# Variants of a nanobody against a chemokine-like target

The target is a chemokine interleukin-8-like domain-containing protein.

Target sequence: STAILEANGSYQNCRCMKHTSDFIHPKKYESIEIIPLGGACRTTEIILKLKKGPKVCVNPNAPWMKKVLSNL

Starting nanobody, numbered sequentially along the chain: QVQLVESGGGLVQPGGSLRLSCAASGFTISDYIMTWVRQAPGKGPEWIAVILFNGRAFRTDSTKGRFTISRDNAKNTLYLQMTSLKPEDTALYYCAKDGDDDPGKYYRGPGTQVTVSS

The predicted pose of the binder on its target:
Amino acid sequence: STAILEANGSYQNCRCMKHTSDFIHPKKYESIEIIPLGGACRTTEIILKLKKGPKVCVNPNAPWMKKVLSNL
Amino acid sequence: QVQLVESGGGLVQPGGSLRLSCAASGFTISDYIMTWVRQAPGKGPEWIAVILFNGRAFRTDSTKGRFTISRDNAKNTLYLQMTSLKPEDTALYYCAKDGDDDPGKYYRGPGTQVTVSS
């Protein structure tokens, strides 16, 4: 293959240790932070700032998150 | 099999322009967040621009708006239009796709070299 698969050891400076695919209603969060892969982390990170509660890391591949990102 | 092949790099004088291409196969680029990344000699990788599923794009502040990501879904190809090139833009440029739910994995091409020098 002409593609290079990069392994997990290269993203130690990721902000997210894990992520959820669970739906979070748009009324519950005030902003979305998108951190593309290729800097400190080899995985694109989607972080929601909740109106109340902690920041939440969301799986970019979750179908509901794909829909949210498509409507930005 | 996922494949990403970059082209369009080369030697260019300061102030010049280049358009980089990333031909993708084995997946549909509009189904993924796609990113252009560069790596200068002796430095870590730096993301340059990202394009979302709907075609909306974002770019890093460090390039001061000189680089624009786009794609052609019919050709399954990602582009980076580079203008007003500076010696500090010298780097290996590659496109990248996030891995599916495999932690810490992503796919990139072998890259295309951009060298900006008088």
């Amino acid at each position: 293959s002409t593609a290079i698969l990069e392994a997990n050891g290269s993203y130690q400076n990721c902000r997210c240790m894990k992520h959820t695919s669970d739906f979070i209603h748009p009324k519950k969060y005030e902003s979305i932070e998108i951190i593309p892969l290729g800097g400190a982390c080899r995985t694109t990170e989607i972080i929601l700032k909740l109106k109340k509660g902690p920041k939440v890391c969301v799986n970019p591949n979750a179908p509901w998150m794909k829909k949210v990102l498509s409507n930005l | 099999q996922v494949q990403l092949v970059e082209s369009g790099g080369g030697l260019v004088q300061p102030g010049g322009s280049l358009r980089l291409s990333c031909a993708a196969s084995g997946f549909t680029i509009s189904d993924y967040i796609m990113t252009w990344v560069r790596q200068a000699p002796g430095k870590g990788p730096e993301w340059i621009a990202v394009i979302l599923f709907n075609g909306r794009a974002f770019r890093t502040d460090s390039t001061k708006g000189r680089f624009t990501i786009s794609r052609d879904n019919a050709k399954n190809t990602l582009y980076l239009q580079m203008t007003s090139l500076k010696p500090e833009d010298t780097a290996l440029y590659y496109c990248a796709k996030d891995g599916d739910d495999d932690p810490g994995k992503y796919y990139r091409g072998p890259g295309t070299q951009v060298t900006v020098s008088s």

All structures and outcomes here come from comparing computationally predicted interfaces, and none is measured.

## CDR2 and the target's C-terminal end

Scoring of Asn54 to Tyr, in CDR2, places it below the starting design, which serves as the reference. Asn54 rests against target Ser70 and hydrogen bonds to its backbone. With tyrosine the complex cannot be modelled reliably, so it is only an inference that the ring is too bulky for this end of the target's helix.

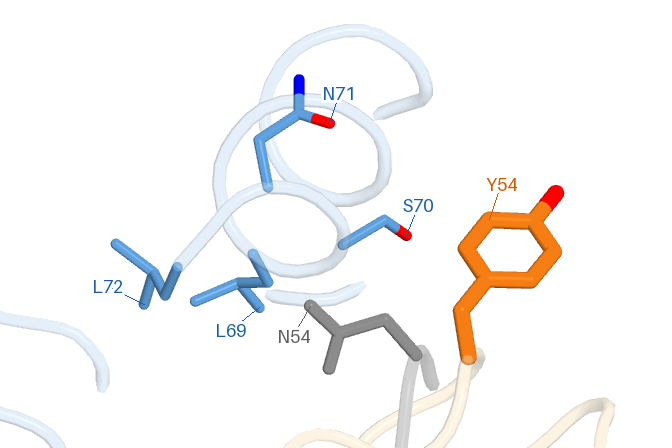
Asn54 to Tyr near target Ser70 and Leu72, with the old side chain gray, the new one orange and target residues blue. In every panel, a dashed line is a polar contact in that particular model; the description keeps to bonds found in a majority of the models.

With CDR2 edited from Arg56 to Gly, predicted binding is greatly diminished. Arg56 lies against the target's terminal Leu72 and hydrogen bonds to its backbone. Glycine has no side chain to reach that far, which may explain the loss, although the variant yields no dependable structure.

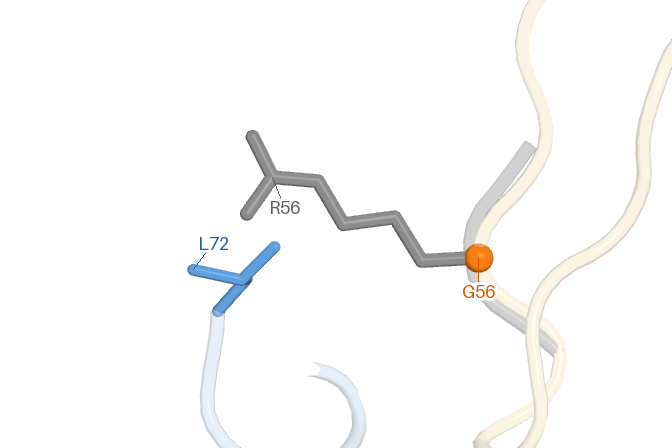
Arg56 to Gly beside target Leu72.

## CDR3 and the neighbouring loops

The affinity of the Lys97 to Ile variant is estimated to be close to that of the reference, and the edit is not kept. At the base of CDR3, both side chains only graze target Leu37. The backbone hydrogen bond from binder Asp31 to target Lys66 disappears without evident cost.

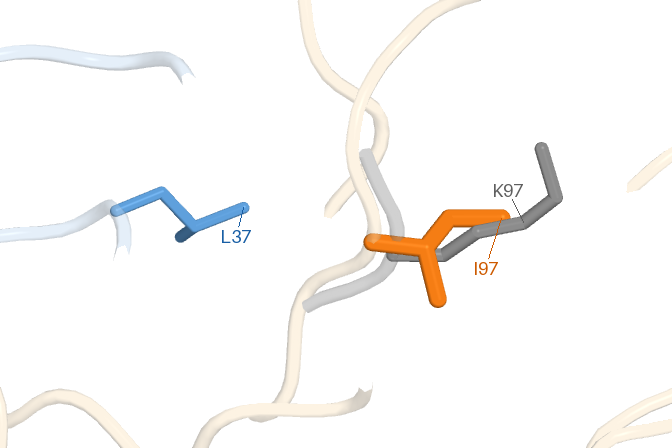
Lys97 to Ile near target Leu37.

Provided Asp102 is changed to Tyr in CDR3, the binder's hold is expected to tighten. The aspartate has no lasting contact, whereas tyrosine hydrogen bonds to target His19 and settles against His19, Thr43, Asn59 and Pro60. A broad ring tipped with a hydroxyl plausibly suits this partly polar patch, covering surface while still offering a bonding partner. This variant becomes the reference.

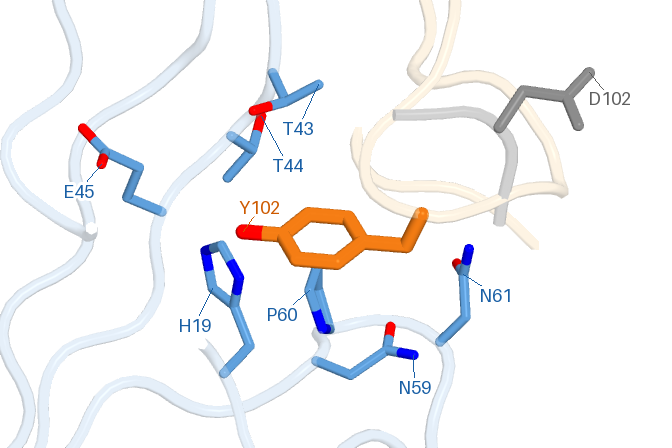
Asp102 to Tyr among target His19, Thr43, Asn59 and Pro60, with the old binder laid onto the new pose.

The prediction for Asn54 to Ser, in CDR2, places it below the reference. Serine still touches target Ser70 but loses the hydrogen bond to its backbone, and binder Arg56 loses its bond to target Leu72. The shorter polar group seems unable to stand in for the amide. New contacts from binder Trp47 to target Gly38 and from binder Phe53 to target Ser70 do not compensate.

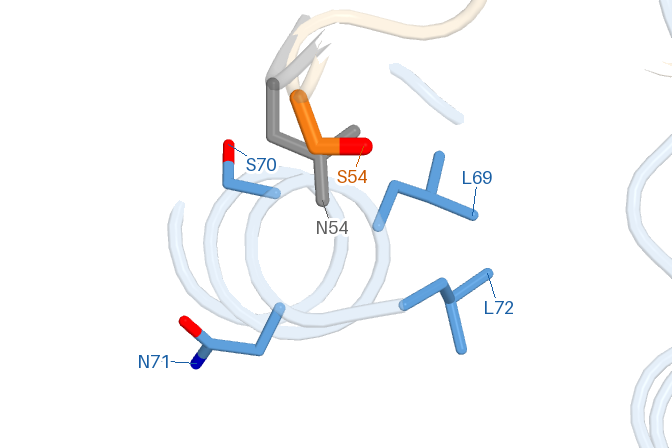
Asn54 to Ser near target Ser70 and Leu72.

With CDR3 edited from Tyr106 to Glu, modelled binding is preserved, and the reference stands. Tyrosine lies against target Leu37 and Arg42. Glutamate keeps only Leu37 and, despite its charge, forms no salt bridge with the arginine. Framework Trp47 gains packing and a backbone hydrogen bond with target Gly38, perhaps offsetting the loss.

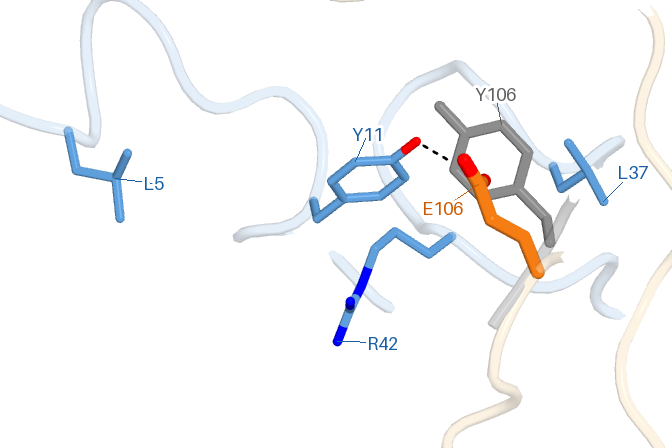
Tyr106 to Glu beside target Leu37 and Arg42.

For Ile33 to Gln, in CDR1, affinity is estimated to be far lower than that of the reference. Isoleucine only brushes target Thr44 and Leu69, and the variant has no reliable pose, so the contacts do not explain so large a drop. A polar amide may be poorly tolerated next to the target's leucine.

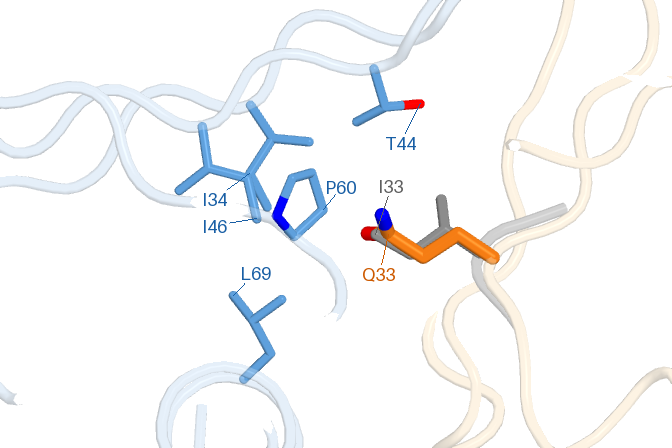
Ile33 to Gln near target Ile34, Thr44, Ile46 and Leu69.

When Tyr106 is changed to Phe, the binder's grip is predicted to hold steady. The ring keeps target Leu37 and Arg42 and also meets Glu6. The hydroxyl therefore appears dispensable, but removing it brings no clear advantage, and tyrosine stays.

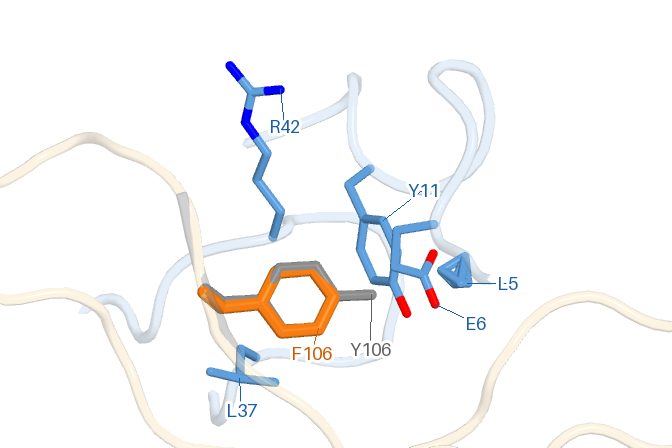
Tyr106 to Phe beside target Glu6, Leu37 and Arg42.

Scoring of Phe53 to Leu, in CDR2, puts it above the reference. Both residues sit against Lys66 and Leu69 of the target's helix, but their surroundings shift. Binder Ile33 now packs against target Leu69, and binder Trp47 gains a backbone hydrogen bond with target Gly38. Binder Asn54 moves its hydrogen bond from target Ser70 to Leu72, while binder Arg56 loses its bond there and binder Asp98 slips off target Leu37. The smaller hydrophobic side chain may let the whole binder seat better, and Leu53 joins Tyr102 in the reference.

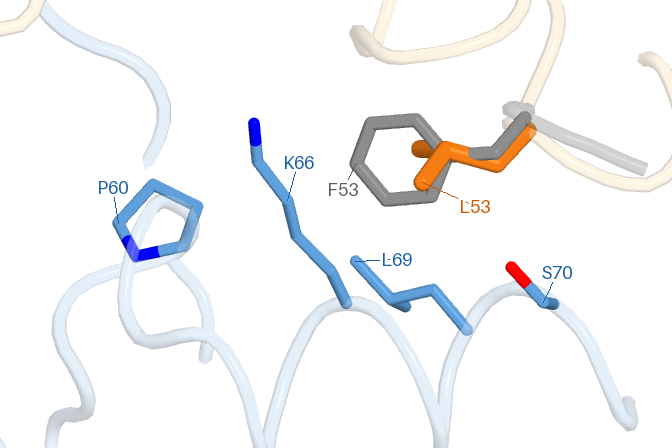
Phe53 to Leu against target Lys66, Leu69 and Ser70.

## The central stretch of CDR3

With Asp100 changed to Gln, predicted binding is diminished. Either residue only skims target Asn61, so direct contacts leave the result unexplained. The negative charge might help at a distance, since target Lys66 is nearby.

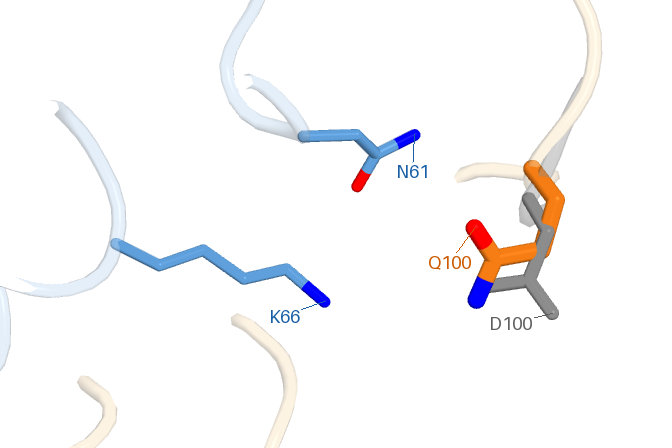
Asp100 to Gln near target Asn61 and Lys66.

The Asp98 to Ser variant has a far lower estimated affinity than the reference. Aspartate presses against target Thr44 and hydrogen bonds to both its side chain and its backbone, whereas serine scarcely reaches Leu37, Thr43 and Thr44. The bond from binder Asp31 to target Lys66 also goes, and a new backbone bond between binder Gly104 and target Gly9 is no substitute. The carboxylate probably anchors the loop in a way that a short hydroxyl side chain cannot.

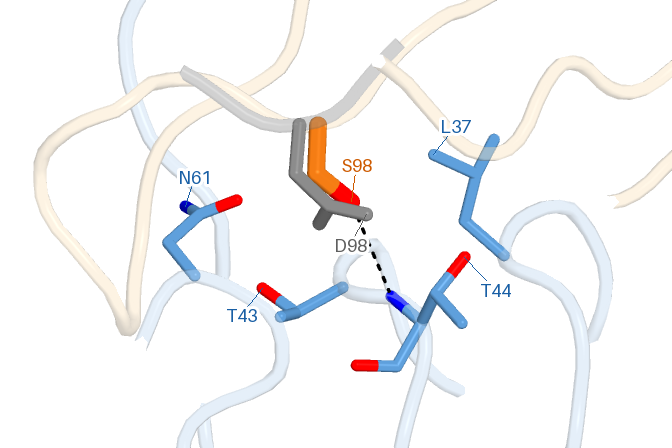
Asp98 to Ser beside target Leu37, Thr43 and Thr44.

If Gly99 is changed to Tyr, the binder's hold is expected to loosen sharply. The backbone hydrogen bond to target Asn61 survives, so the contacts offer no explanation. Glycine allows backbone angles that strain other residues, and the loop may need that freedom here.

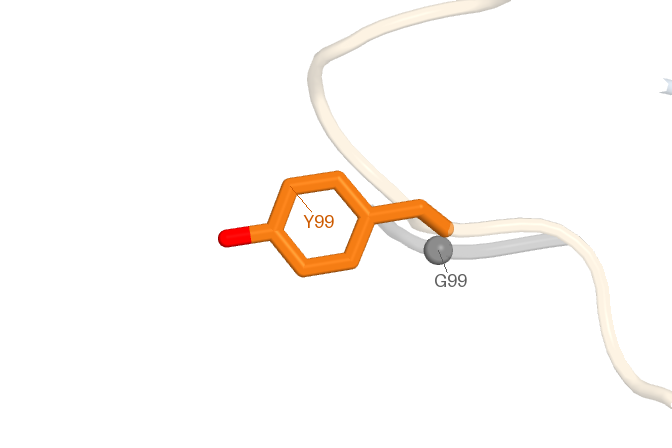
Gly99 to Tyr, with no target residue close enough to be drawn.

The computed ranking puts Pro103 to Lys level with the reference, which is retained. Proline lies against target His19 and Thr43, and its backbone hydrogen bonds to target Tyr11. Lysine makes no persistent contact, suggesting that these interactions contribute little overall.

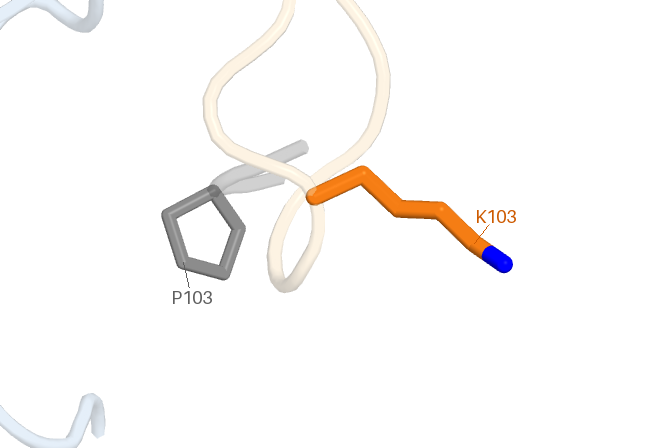
Pro103 to Lys, with the old binder laid onto the new pose and no target residue near enough to be drawn.

## The target's helix and N-terminal strand

With CDR2 edited from Leu53 to Pro, modelled binding weakens. Leucine covers target Lys66 and Leu69, while proline meets Leu69 and Ser70 but leaves Lys66. Its shorter reach and constrained backbone are both plausible causes.

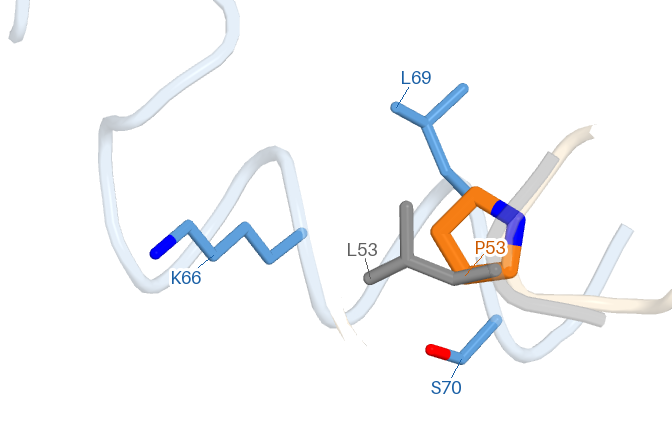
Leu53 to Pro against target Lys66, Leu69 and Ser70.

The affinity of the Leu52 to Tyr variant is estimated to fall far below that of the reference. Tyrosine keeps this CDR2 position's contact with target Ile34 and adds Leu72, so no lost contact accounts for the decline. A long, rigid ring with a polar tip may fit these aliphatic neighbours less well than leucine does.

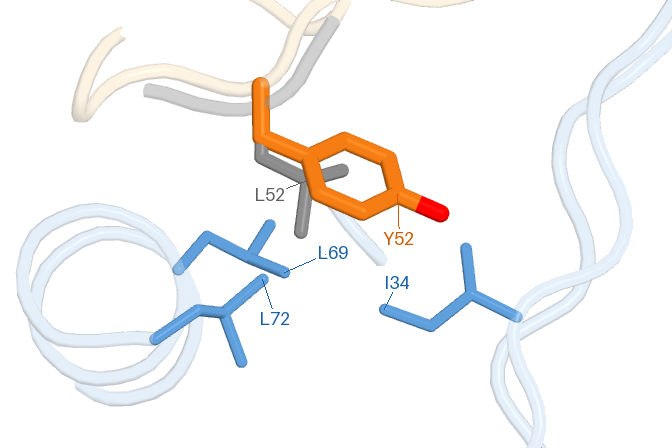
Leu52 to Tyr near target Ile34, Leu69 and Leu72.

Provided Asn54 is changed to Gly, the binder's hold is predicted to tighten greatly. Asparagine touches target Ser70 and bonds to the backbone of Leu72, whereas glycine only grazes Leu69 and Ser70. Binder Leu52, however, now packs against target Leu72. Since both serine and tyrosine fare worse than asparagine in earlier backgrounds, the benefit may come from glycine's flexibility or its complete lack of a side chain, letting CDR2 settle closer. Gly54 is carried into the reference.

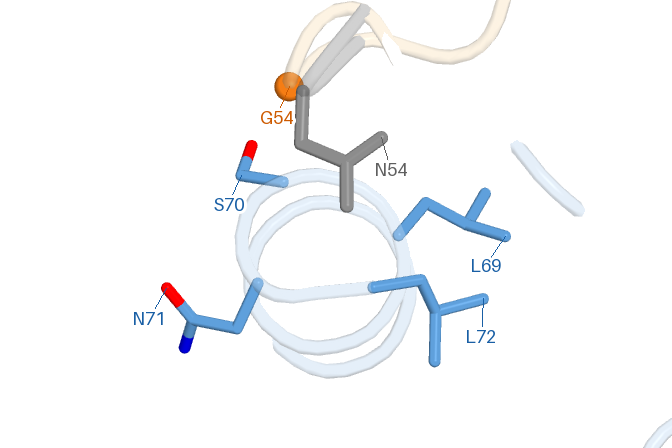
Asn54 to Gly near target Leu69, Ser70 and Leu72.

Scoring of Leu53 to Pro, now beside Gly54, places it below the reference. Leucine spans target Lys66, Leu69 and Ser70. Proline again gives up Lys66, and binder Asp31 loses its backbone hydrogen bond to that lysine. A flexible neighbour apparently cannot make up for proline's shortcomings.

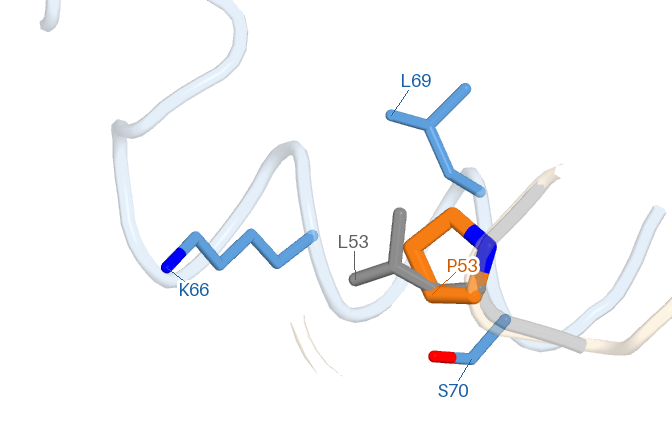
Leu53 to Pro in the Gly54 binder, beside target Lys66, Leu69 and Ser70.

With CDR3 edited from Lys105 to Thr, predicted binding is preserved, and the reference is unchanged. Lysine rests on target Glu6 and forms a salt bridge with it, while threonine merely brushes target Ala7. The ion pair may be worth little in competition with water, or a new contact between binder Thr35 and target Leu37 may balance its loss.

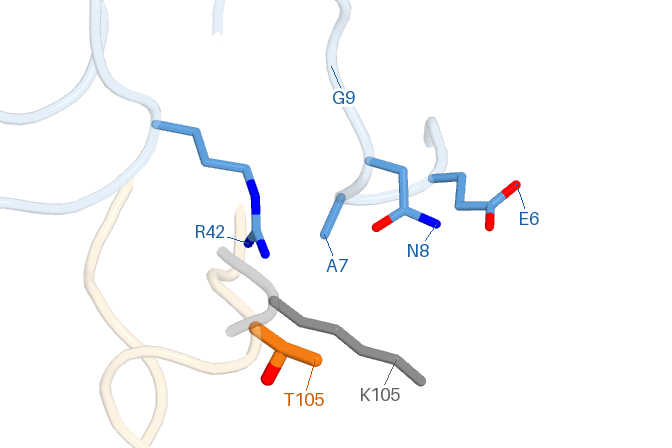
Lys105 to Thr beside target Glu6 and Ala7.

## The interface as a whole

The best design combines Asp102 to Tyr, Phe53 to Leu and Asn54 to Gly. It ranks far above the starting nanobody, and its interface is predicted with confidence.

Final sequence: QVQLVESGGGLVQPGGSLRLSCAASGFTISDYIMTWVRQAPGKGPEWIAVILLGGRAFRTDSTKGRFTISRDNAKNTLYLQMTSLKPEDTALYYCAKDGDDYPGKYYRGPGTQVTVSS

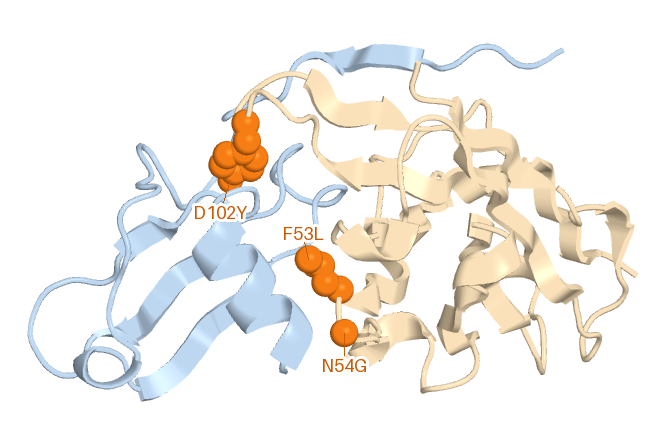
The whole final complex, with the target pale blue, the binder pale orange and the side chains that differ from the start as orange spheres.

At the target's C-terminal helix and nearby Ile34, the predictions favor moderately sized aliphatic side chains on the binder, namely Ile33, Leu52 and Leu53, with glycine at 54 and the long Arg56 reaching target Leu72. In CDR3 they favor Asp98 bonded to target Thr44, glycine at 99, aspartate at 100, and tyrosine at 102 across the patch around target His19 and Pro60. The binder's framework also meets target Pro36 and Gly38 through Trp47 and its neighbours, and target Leu5 through Arg108, although no variant tests those positions.

Binder positions 97, 103, 105 and 106 tolerate the replacements tried without clear gain. The predictions disfavor aromatic bulk at 52 to 54 or at 99, proline at 53, serine at 54, glutamine at 33 or 100, and cutting back the side chains of Arg56 or Asp98.